# A nanobody against a DUF6960 family protein

We start with a nanobody of 124 residues, modelled against a DUF6960 family protein from Eubacteriales.

The target sequence: MSYINTWGVYQAFQGIDDDMIDIDDRMNFFGMIPNGKIFECVNAGENLTLRYGDKEFRVNPQLYKVVNEPKYKIGDKVNIISKSKIVKITDINWHIKENTPFYFVQEDGKKSTRRYYESELEKLDEL

The starting nanobody: QVQLVESGGSLVQPGGSLRLSCAASGRTSIIVIVGWFRQAPGKEREFVAAIIWINGETNYADSAKGRFTLSRDNTKNTVYLQMNSLKPDDTAVYYCAAARYYYGIPEEEDYDYWGQGTQVTVSS

Predicted complex (target, then binder):
């Protein structure tokens, strides 16, 4: 079973799961606070390479759990349906209780303080 | 399992100060963020402040900014909420809560572990 081109969560805790993260990536991975983020798996061997925006991390497959592919990706420009406003996706998160992606966006030059779910957003060229 | 016990709630005069503690026990290594919430009589529970376990970064509700300070003990198992310049509107039961996930913005639904609460009363 190959994890390449899957999307997943990686629930790891500093002080417990340190050995699960490649030593060169360990500080940066825990520092970004991975708990709740959706990663793209872009390479798979003995370790996985997980991507989040412009960052990549090599991790042990053991803690990787595949989730549904998020409809939108970091950097995508989308329309907030209720506001008729074009924004940019900055974060992609997995709602563990609802089993669905949700997003933070850059709105009016700032990261939003509000979650957006997929039903609240639409692609700019969705025709 | 994570257990949280709040302490330090008391009756204080307006303009006074109070320090709340939240002691965590059990599997504390899985805590990512600790938050304080409060519920005044007849009101919905509201966010007060949160601290990220690993890096100490804090977020405050507008009602708390400039008056309340959230910090973590060097022992890593206790969080303190220092409340200064207390007002009657701060009267509430204060709850400590912990979450295993960090989504950038504190939402009550993200917290799986809750203390029993500690009463703060600000009255002359």
């Amino acid at each position: 079973m190959s994890y390449i081109n899957t999307w997943g969560v990686y629930q790891a805790f500093q002080g417990i799961d340190d050995d699960m993260i490649d030593i060169d990536d360990r500080m940066n991975f825990f520092g970004m606070i991975p708990n709740g983020k959706i990663f793209e798996c872009v390479n798979a061997g003995e370790n996985l390479t997980l991507r989040y925006g412009d960052k990549e991390f090599r991790v042990n497959p053991q803690l990787y759990k595949v989730v549904n592919e998020p409809k939108y990706k970091i950097g995508d420009k989308v329309n907030i349906i209720s506001k008729s406003k074009i924004v940019k996706i900055t974060d992609i998160n997995w709602h563990i209780k609802e089993n669905t992606p949700f997003y933070f966006v850059q709105e009016d030059g700032k990261k939003s303080t509000r979650r957006y779910y997929e039903s609240e957003l639409e692609k700019l060229d969705e025709l | 399992q994570v257990q949280l016990v709040e302490s330090g709630g008391s009756l204080v005069q307006p303009g006074g100060s109070l320090r709340l503690s939240c002691a965590a026990s059990g599997r504390t290594s899985i805590i990512v963020i600790v938050g304080w919430f409060r519920q005044a009589p007849g009101k919905e529970r509201e966010f007060v402040a949160a601290i990220i376990w690993i890096n100490g970064e804090t977020n405050y509700a507008d009602s708390a900014k400039g008056r309340f300070t959230l910090s973590r003990d060097n022992t890593k198992n206790t969080v303190y909420l220092q409340m200064n310049s207390l007002k009657p509107d701060d009267t509430a039961v204060y709850y400590c809560a912990a979450a295993r996930y960090y989504y950038g913005i504190p939402e009550e639904e993200d917290y799986d572990y809750w203390g029993q609460g500690t009463q703060v009363t600000v009255s002359s």

Numbering runs sequentially along each chain, without an antibody scheme. The binder's CDR1 rests on target F13, I16 and N35, and CDR2 on target Q14, F30 and I33. CDR3 reaches from target Q11 across the strands bearing N93, W94, F102 and F104, and forms salt bridges with target K97 and R115.

Every structure and change in binding here is computed, not measured. Each variant is compared with the baseline, the best design so far.

## A99N, Y102F and Y103S

This variant is predicted to bind far less tightly than the starting design. No reliable pose emerges. Serine cannot fill the space binder Y103 occupies against target G36, N93, F102 and R115, though the other CDR3 mutations may share the blame.

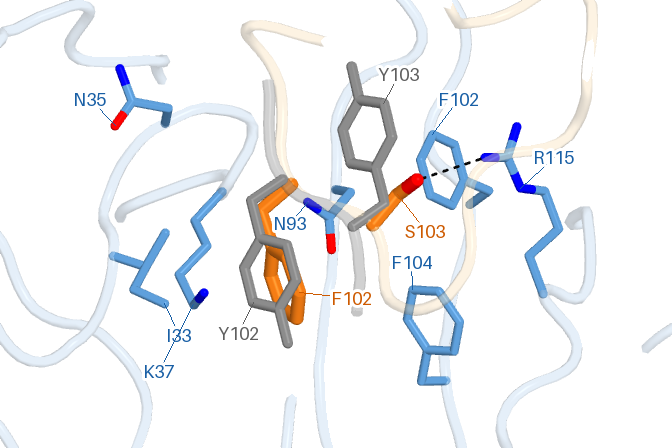
Y103S and Y102F near target I33, N35, N93 and F102, with old side chains gray, new ones orange and target residues blue. Each close-up shows one of several predicted models, with close polar atoms joined by dashes; the discussion ignores those that don't recur across predictions.

## I30T and Y103D

Predicted affinity falls far below the baseline's, again without a dependable pose. Threonine offers target F13 less hydrophobic surface from CDR1, while aspartate replaces a well-packed CDR3 ring with a charge. Either could hurt.

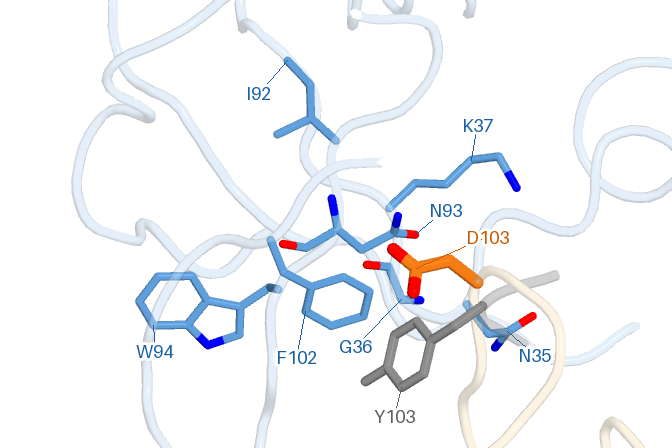
Y103D, overlaid on the earlier pose, near target G36, N93, W94 and F102.

## I54Y, R100N and I105Y

Carrying these mutations, the nanobody is predicted to be a stronger binder, and becomes our baseline. In CDR2, Y54 adds target G31 to its contacts with target Q14 and F30. In CDR3, N100 keeps the backbone hydrogen bond to target Q11, adds one to target N35 and touches target F13. Binder Y105 still lies against target F104 and T113, and binder Y103 gains contact with target W94 and I96. We cannot credit any one mutation.

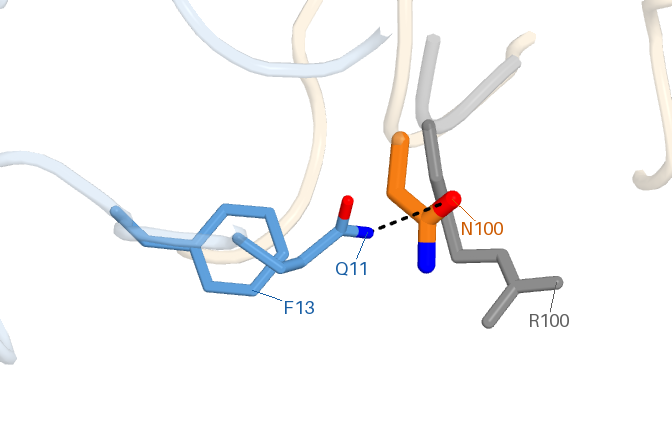
R100N beside target Q11 and F13.

## Y101N, Y105T and E107P

This variant is expected to bind less tightly than the baseline. The pose changes: binder residue 101 leaves target N35 and I96 for target F104, T113 and R115. The smaller T105 has no lasting contact, and P107 meets target R114 instead of R115. The new arrangement apparently fails to repay the lost aromatic packing.

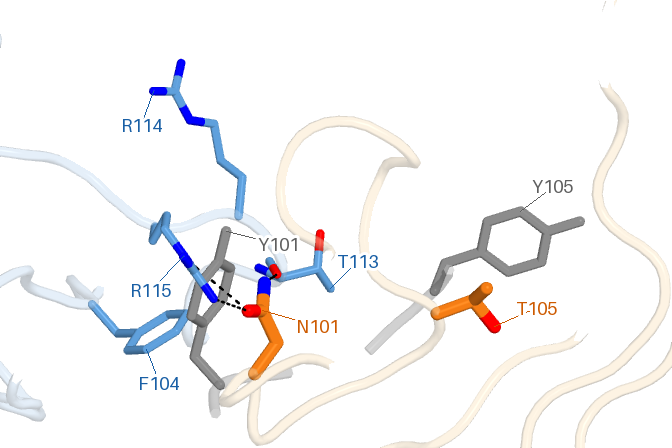
Y101N and Y105T near target F104, T113 and R115, with the old binder overlaid on the new pose.

## Y105W

Computed affinity drops far below the baseline's, and the pose becomes uncertain. Both isoleucine and tyrosine fit against target F104 and T113, so tryptophan's double ring may be too bulky here.

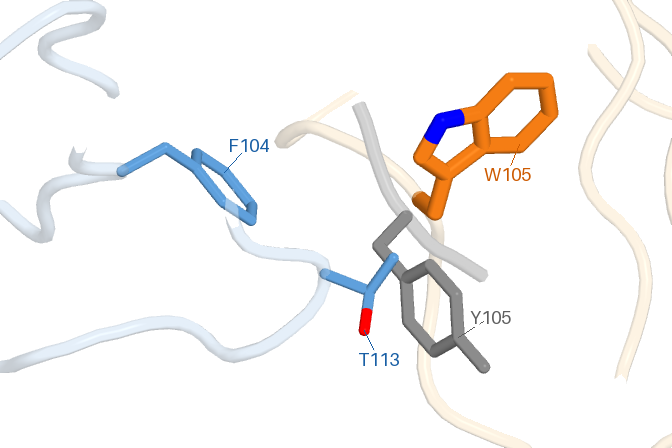
Y105W beside target F104 and T113.

## N100D, Y105I and E107D

With these mutations, the model predicts a much weaker binder and finds no convincing pose. D100 brings a charge toward target F13, and D107 shortens the reach toward target R115. I105 restores a residue that the starting design accommodates, which casts some suspicion on the aspartates.

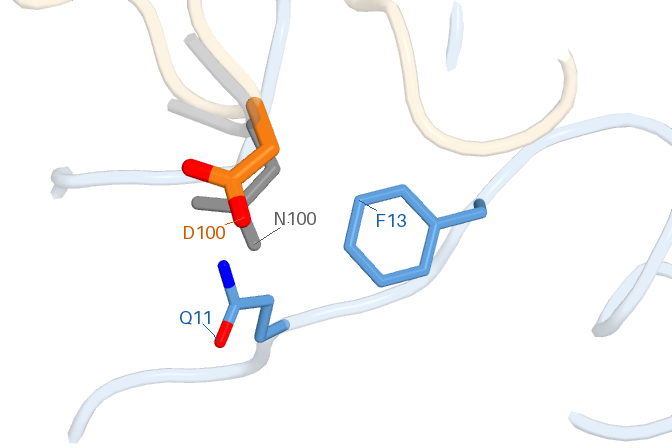
N100D beside target Q11 and F13.

## I30P, Y54L and Y103R

This variant is predicted to bind much less tightly, with no trustworthy pose. Every CDR changes: proline constrains the backbone by target F13, leucine removes a ring by target F30, and arginine brings charge toward target W94 and F102. Their effects cannot be separated.

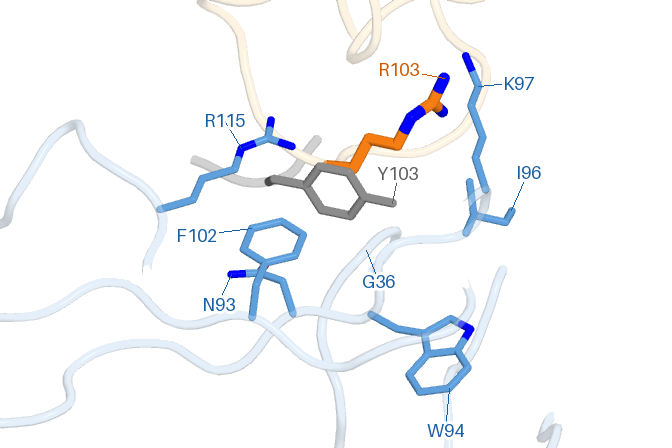
Y103R, overlaid on the earlier pose, near target N93, W94, F102 and R115.

## N55R

Modelled affinity stands below the baseline's. The CDR2 asparagine only grazes target G31 and I33, whereas arginine lies against target I33 and hydrogen-bonds to the backbone of target F30. But binder S29, V32 and Y54 lose their respective contacts with target I16, F13 and Q14. The long side chain seems to unsettle its neighbours.

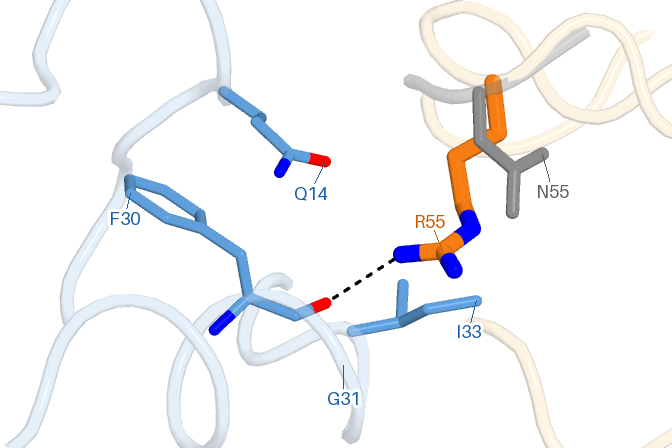
N55R near target F30, G31 and I33, with the old binder overlaid on the new pose.

## S29Y, Y54N and N100H

Carrying this trio, the nanobody is predicted to be a weaker binder. Y29 adds packing on target F13, but N54 trades the tyrosine's packing for a hydrogen bond to target Q14. H100 bonds to target Q11 while losing target N35, and binder Y103 slips off target W94. The losses appear to outweigh the gains, which include a salt bridge from binder E107 to target R115.

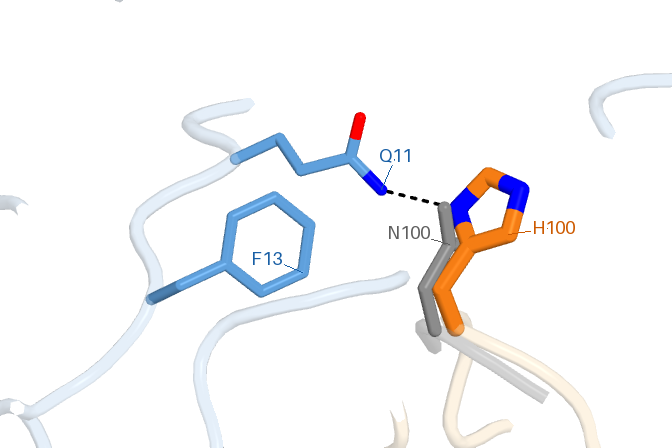
N100H beside target Q11 and F13.

## E107R

This variant is predicted to bind more tightly, and becomes the baseline. Like the glutamate, the CDR3 arginine lies against target R115, now putting positive charges close together. Binder Y103 also picks up contact with target R115. Arginines can stack, so packing may offset repulsion, but the contacts do not fully explain the gain.

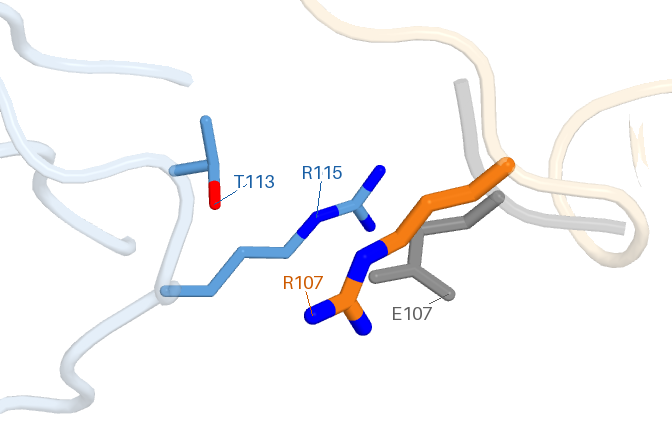
E107R beside target T113 and R115.

## Y103R

Predicted affinity lies far below the baseline's, with no reliable pose. This time the mutation stands alone. The tyrosine nestles among target G36, N93, W94, F102, F104 and R115, hydrogen-bonding to the backbone of target W94 and I96. A flexible, charged chain presumably cannot reproduce that fit.

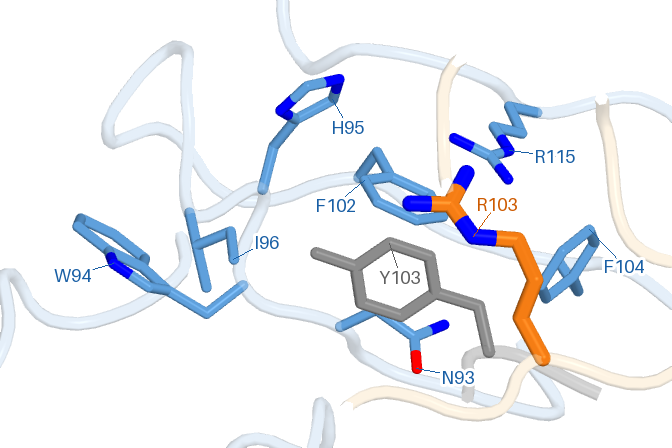
Y103R, overlaid on the earlier pose, near target W94, I96, F102 and R115.

## Y102G

With glycine here, we expect a much weaker binder. No pose is convincing. Binder Y102 covers target I33 and pairs backbone to backbone with target N35. Glycine removes the packing and probably loosens the backbone that makes this bond.

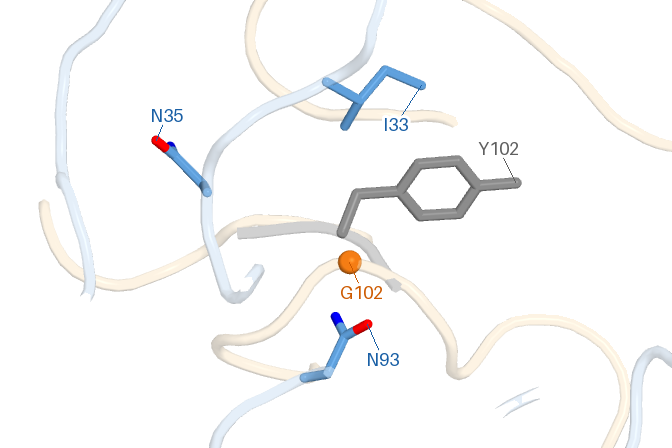
Y102G near target I33, N35 and N93.

## Y101I and R107Y

This variant is modelled as binding less tightly. I101 keeps target N35 but exchanges target I96 for G36, while binder V32 loses target N35. Y107 removes the like-charge pairing and bonds to the backbone of target R115, and binder E109 gains a salt bridge to that arginine. Better-looking electrostatics apparently do not suffice.

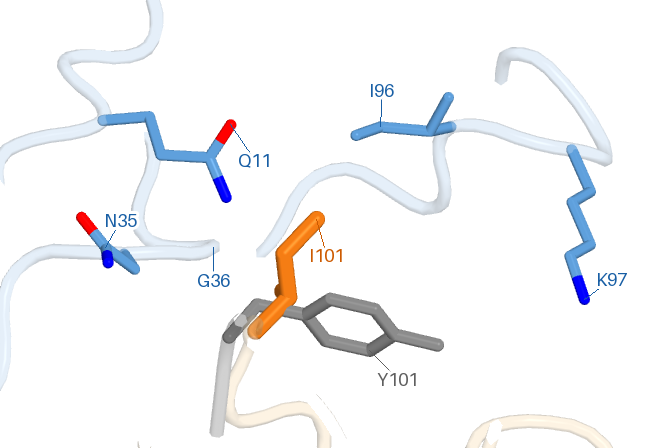
Y101I near target N35, G36 and I96.

## V32S

Computed affinity ends up far below the baseline's. The CDR1 valine packs against target F13 and N35, whereas serine only hydrogen-bonds to the latter. Binder Y101 shifts from target N35 to Q11, N100 loses target F13, and Y102 loses its backbone bond to target N35. This small hydrophobic residue seems to brace CDR3.

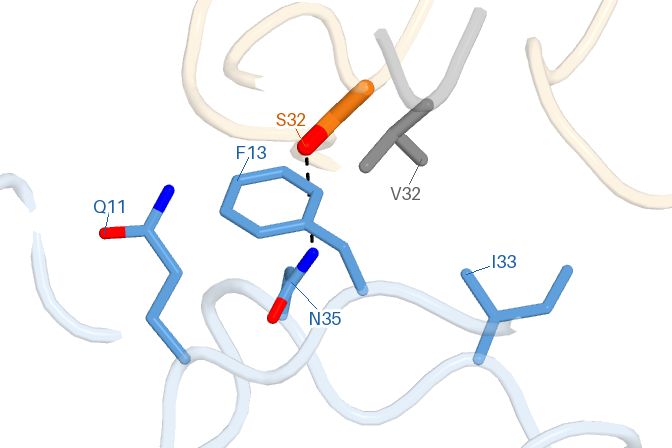
V32S near target F13, I33 and N35.

## Y103H

Carrying histidine, the nanobody is predicted to be far weaker, with no dependable pose. Aromaticity alone seems insufficient: the smaller, more polar ring probably cannot match tyrosine's packing and reach toward target W94 and I96.

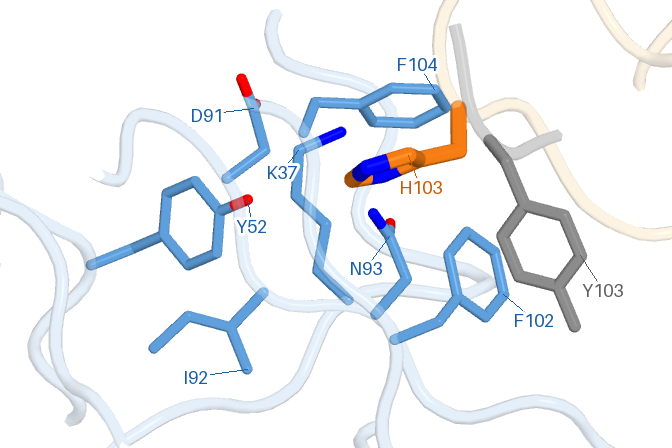
Y103H, overlaid on the earlier pose, near target N93, F102 and F104.

## Y54G and Y101R

This variant is expected to bind less tightly. G54 gives up the tyrosine's hold on target F13 and Q14. R101 keeps contact with target N35 and I96 but puts positive charge near target K97, and binder Y103 loses its bond to target I96. Either mutation could be responsible.

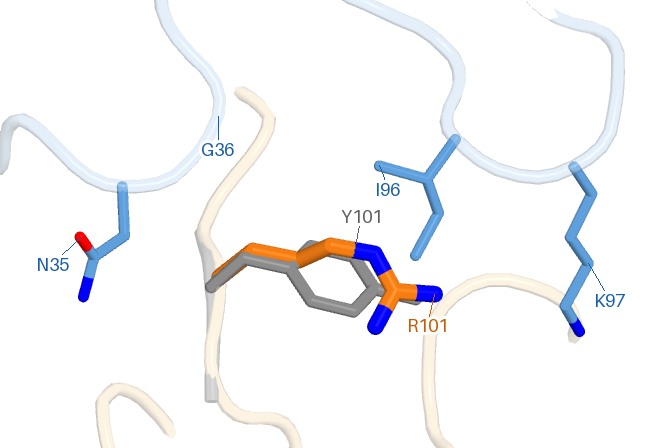
Y101R near target N35, I96 and K97.

## I52L and P106I

Predicted affinity rises above the baseline's, so both mutations stay. In CDR2, L52 settles against target I33, which isoleucine only brushes. In CDR3, I106 reaches target T113, where proline has no lasting contact. Binder N55 gains a bond to the backbone of target G31, Y103 shifts from target N93 toward H95, and Y101 loses target I96. Closer hydrophobic fit is a plausible reason, though neither mutation is tested alone.

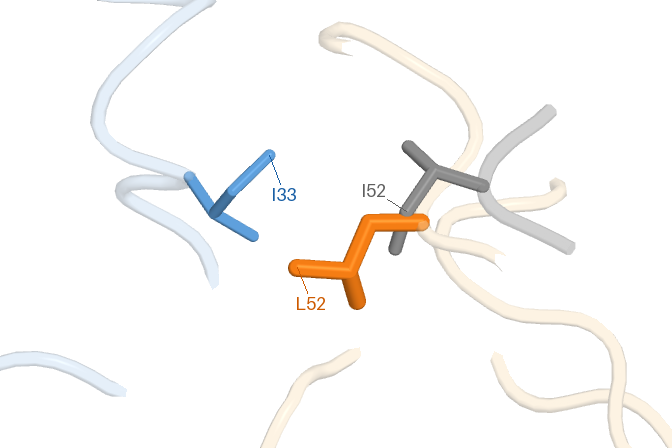
I52L beside target I33.

## E109D

With this mutation, the model predicts a stronger binder, and we keep it. Neither the baseline's glutamate nor the shorter aspartate touches the target consistently from CDR3, so the contacts leave the gain unexplained.

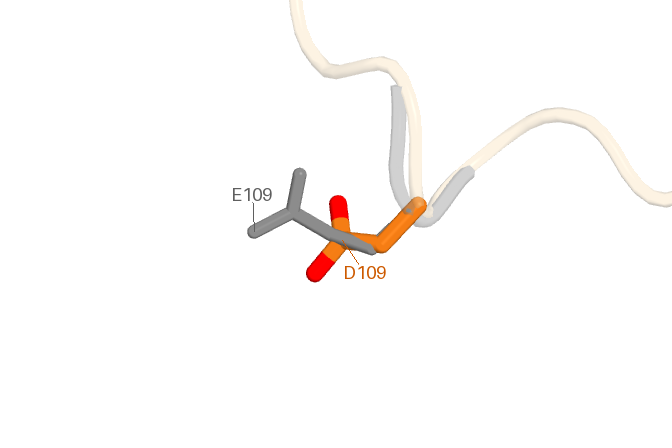
E109D, with no target residue close enough to be drawn.

## The resulting design

The best design combines I52L, I54Y, R100N, I105Y, P106I, E107R and E109D. It is predicted to bind far more tightly than the starting nanobody, with a confidently modelled interface.

Its sequence: QVQLVESGGSLVQPGGSLRLSCAASGRTSIIVIVGWFRQAPGKEREFVAAILWYNGETNYADSAKGRFTLSRDNTKNTVYLQMNSLKPDDTAVYYCAAANYYYGYIREDDYDYWGQGTQVTVSS

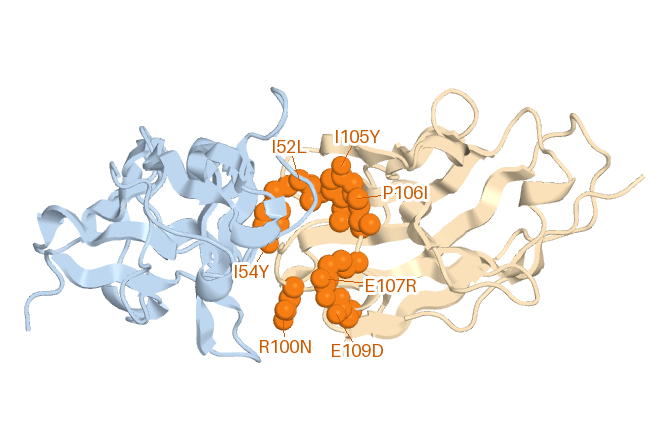
The final complex, with the target pale blue, the binder pale orange and side chains that differ from the start as orange spheres.

## What this target wants

The predictions favor a core of binder Y103 against target G36, W94, H95 and F102, binder Y102 over target I33 and bonded to N35, and a small hydrophobic V32 against target F13 and N35.

Around that core, they favor binder Y54 by target Q14 and F30, a compact N55 by target G31, and N100 by target Q11. Hydrophobic L52 and I106 meet target I33 and T113. These choices mostly arrive in groups, so their individual worth is less certain. Binder D110 and D112 retain salt bridges to target R115 and K97, though neither is varied. R107 and D109 are each favored in isolation, for less obvious reasons.

On the binder, the predictions argue against replacing Y103, and against glycine at 102, serine at 32, tryptophan at 105 and arginine at 55. Above all, they discourage gaining a local hydrogen bond at the expense of the packing around target F13 and N35.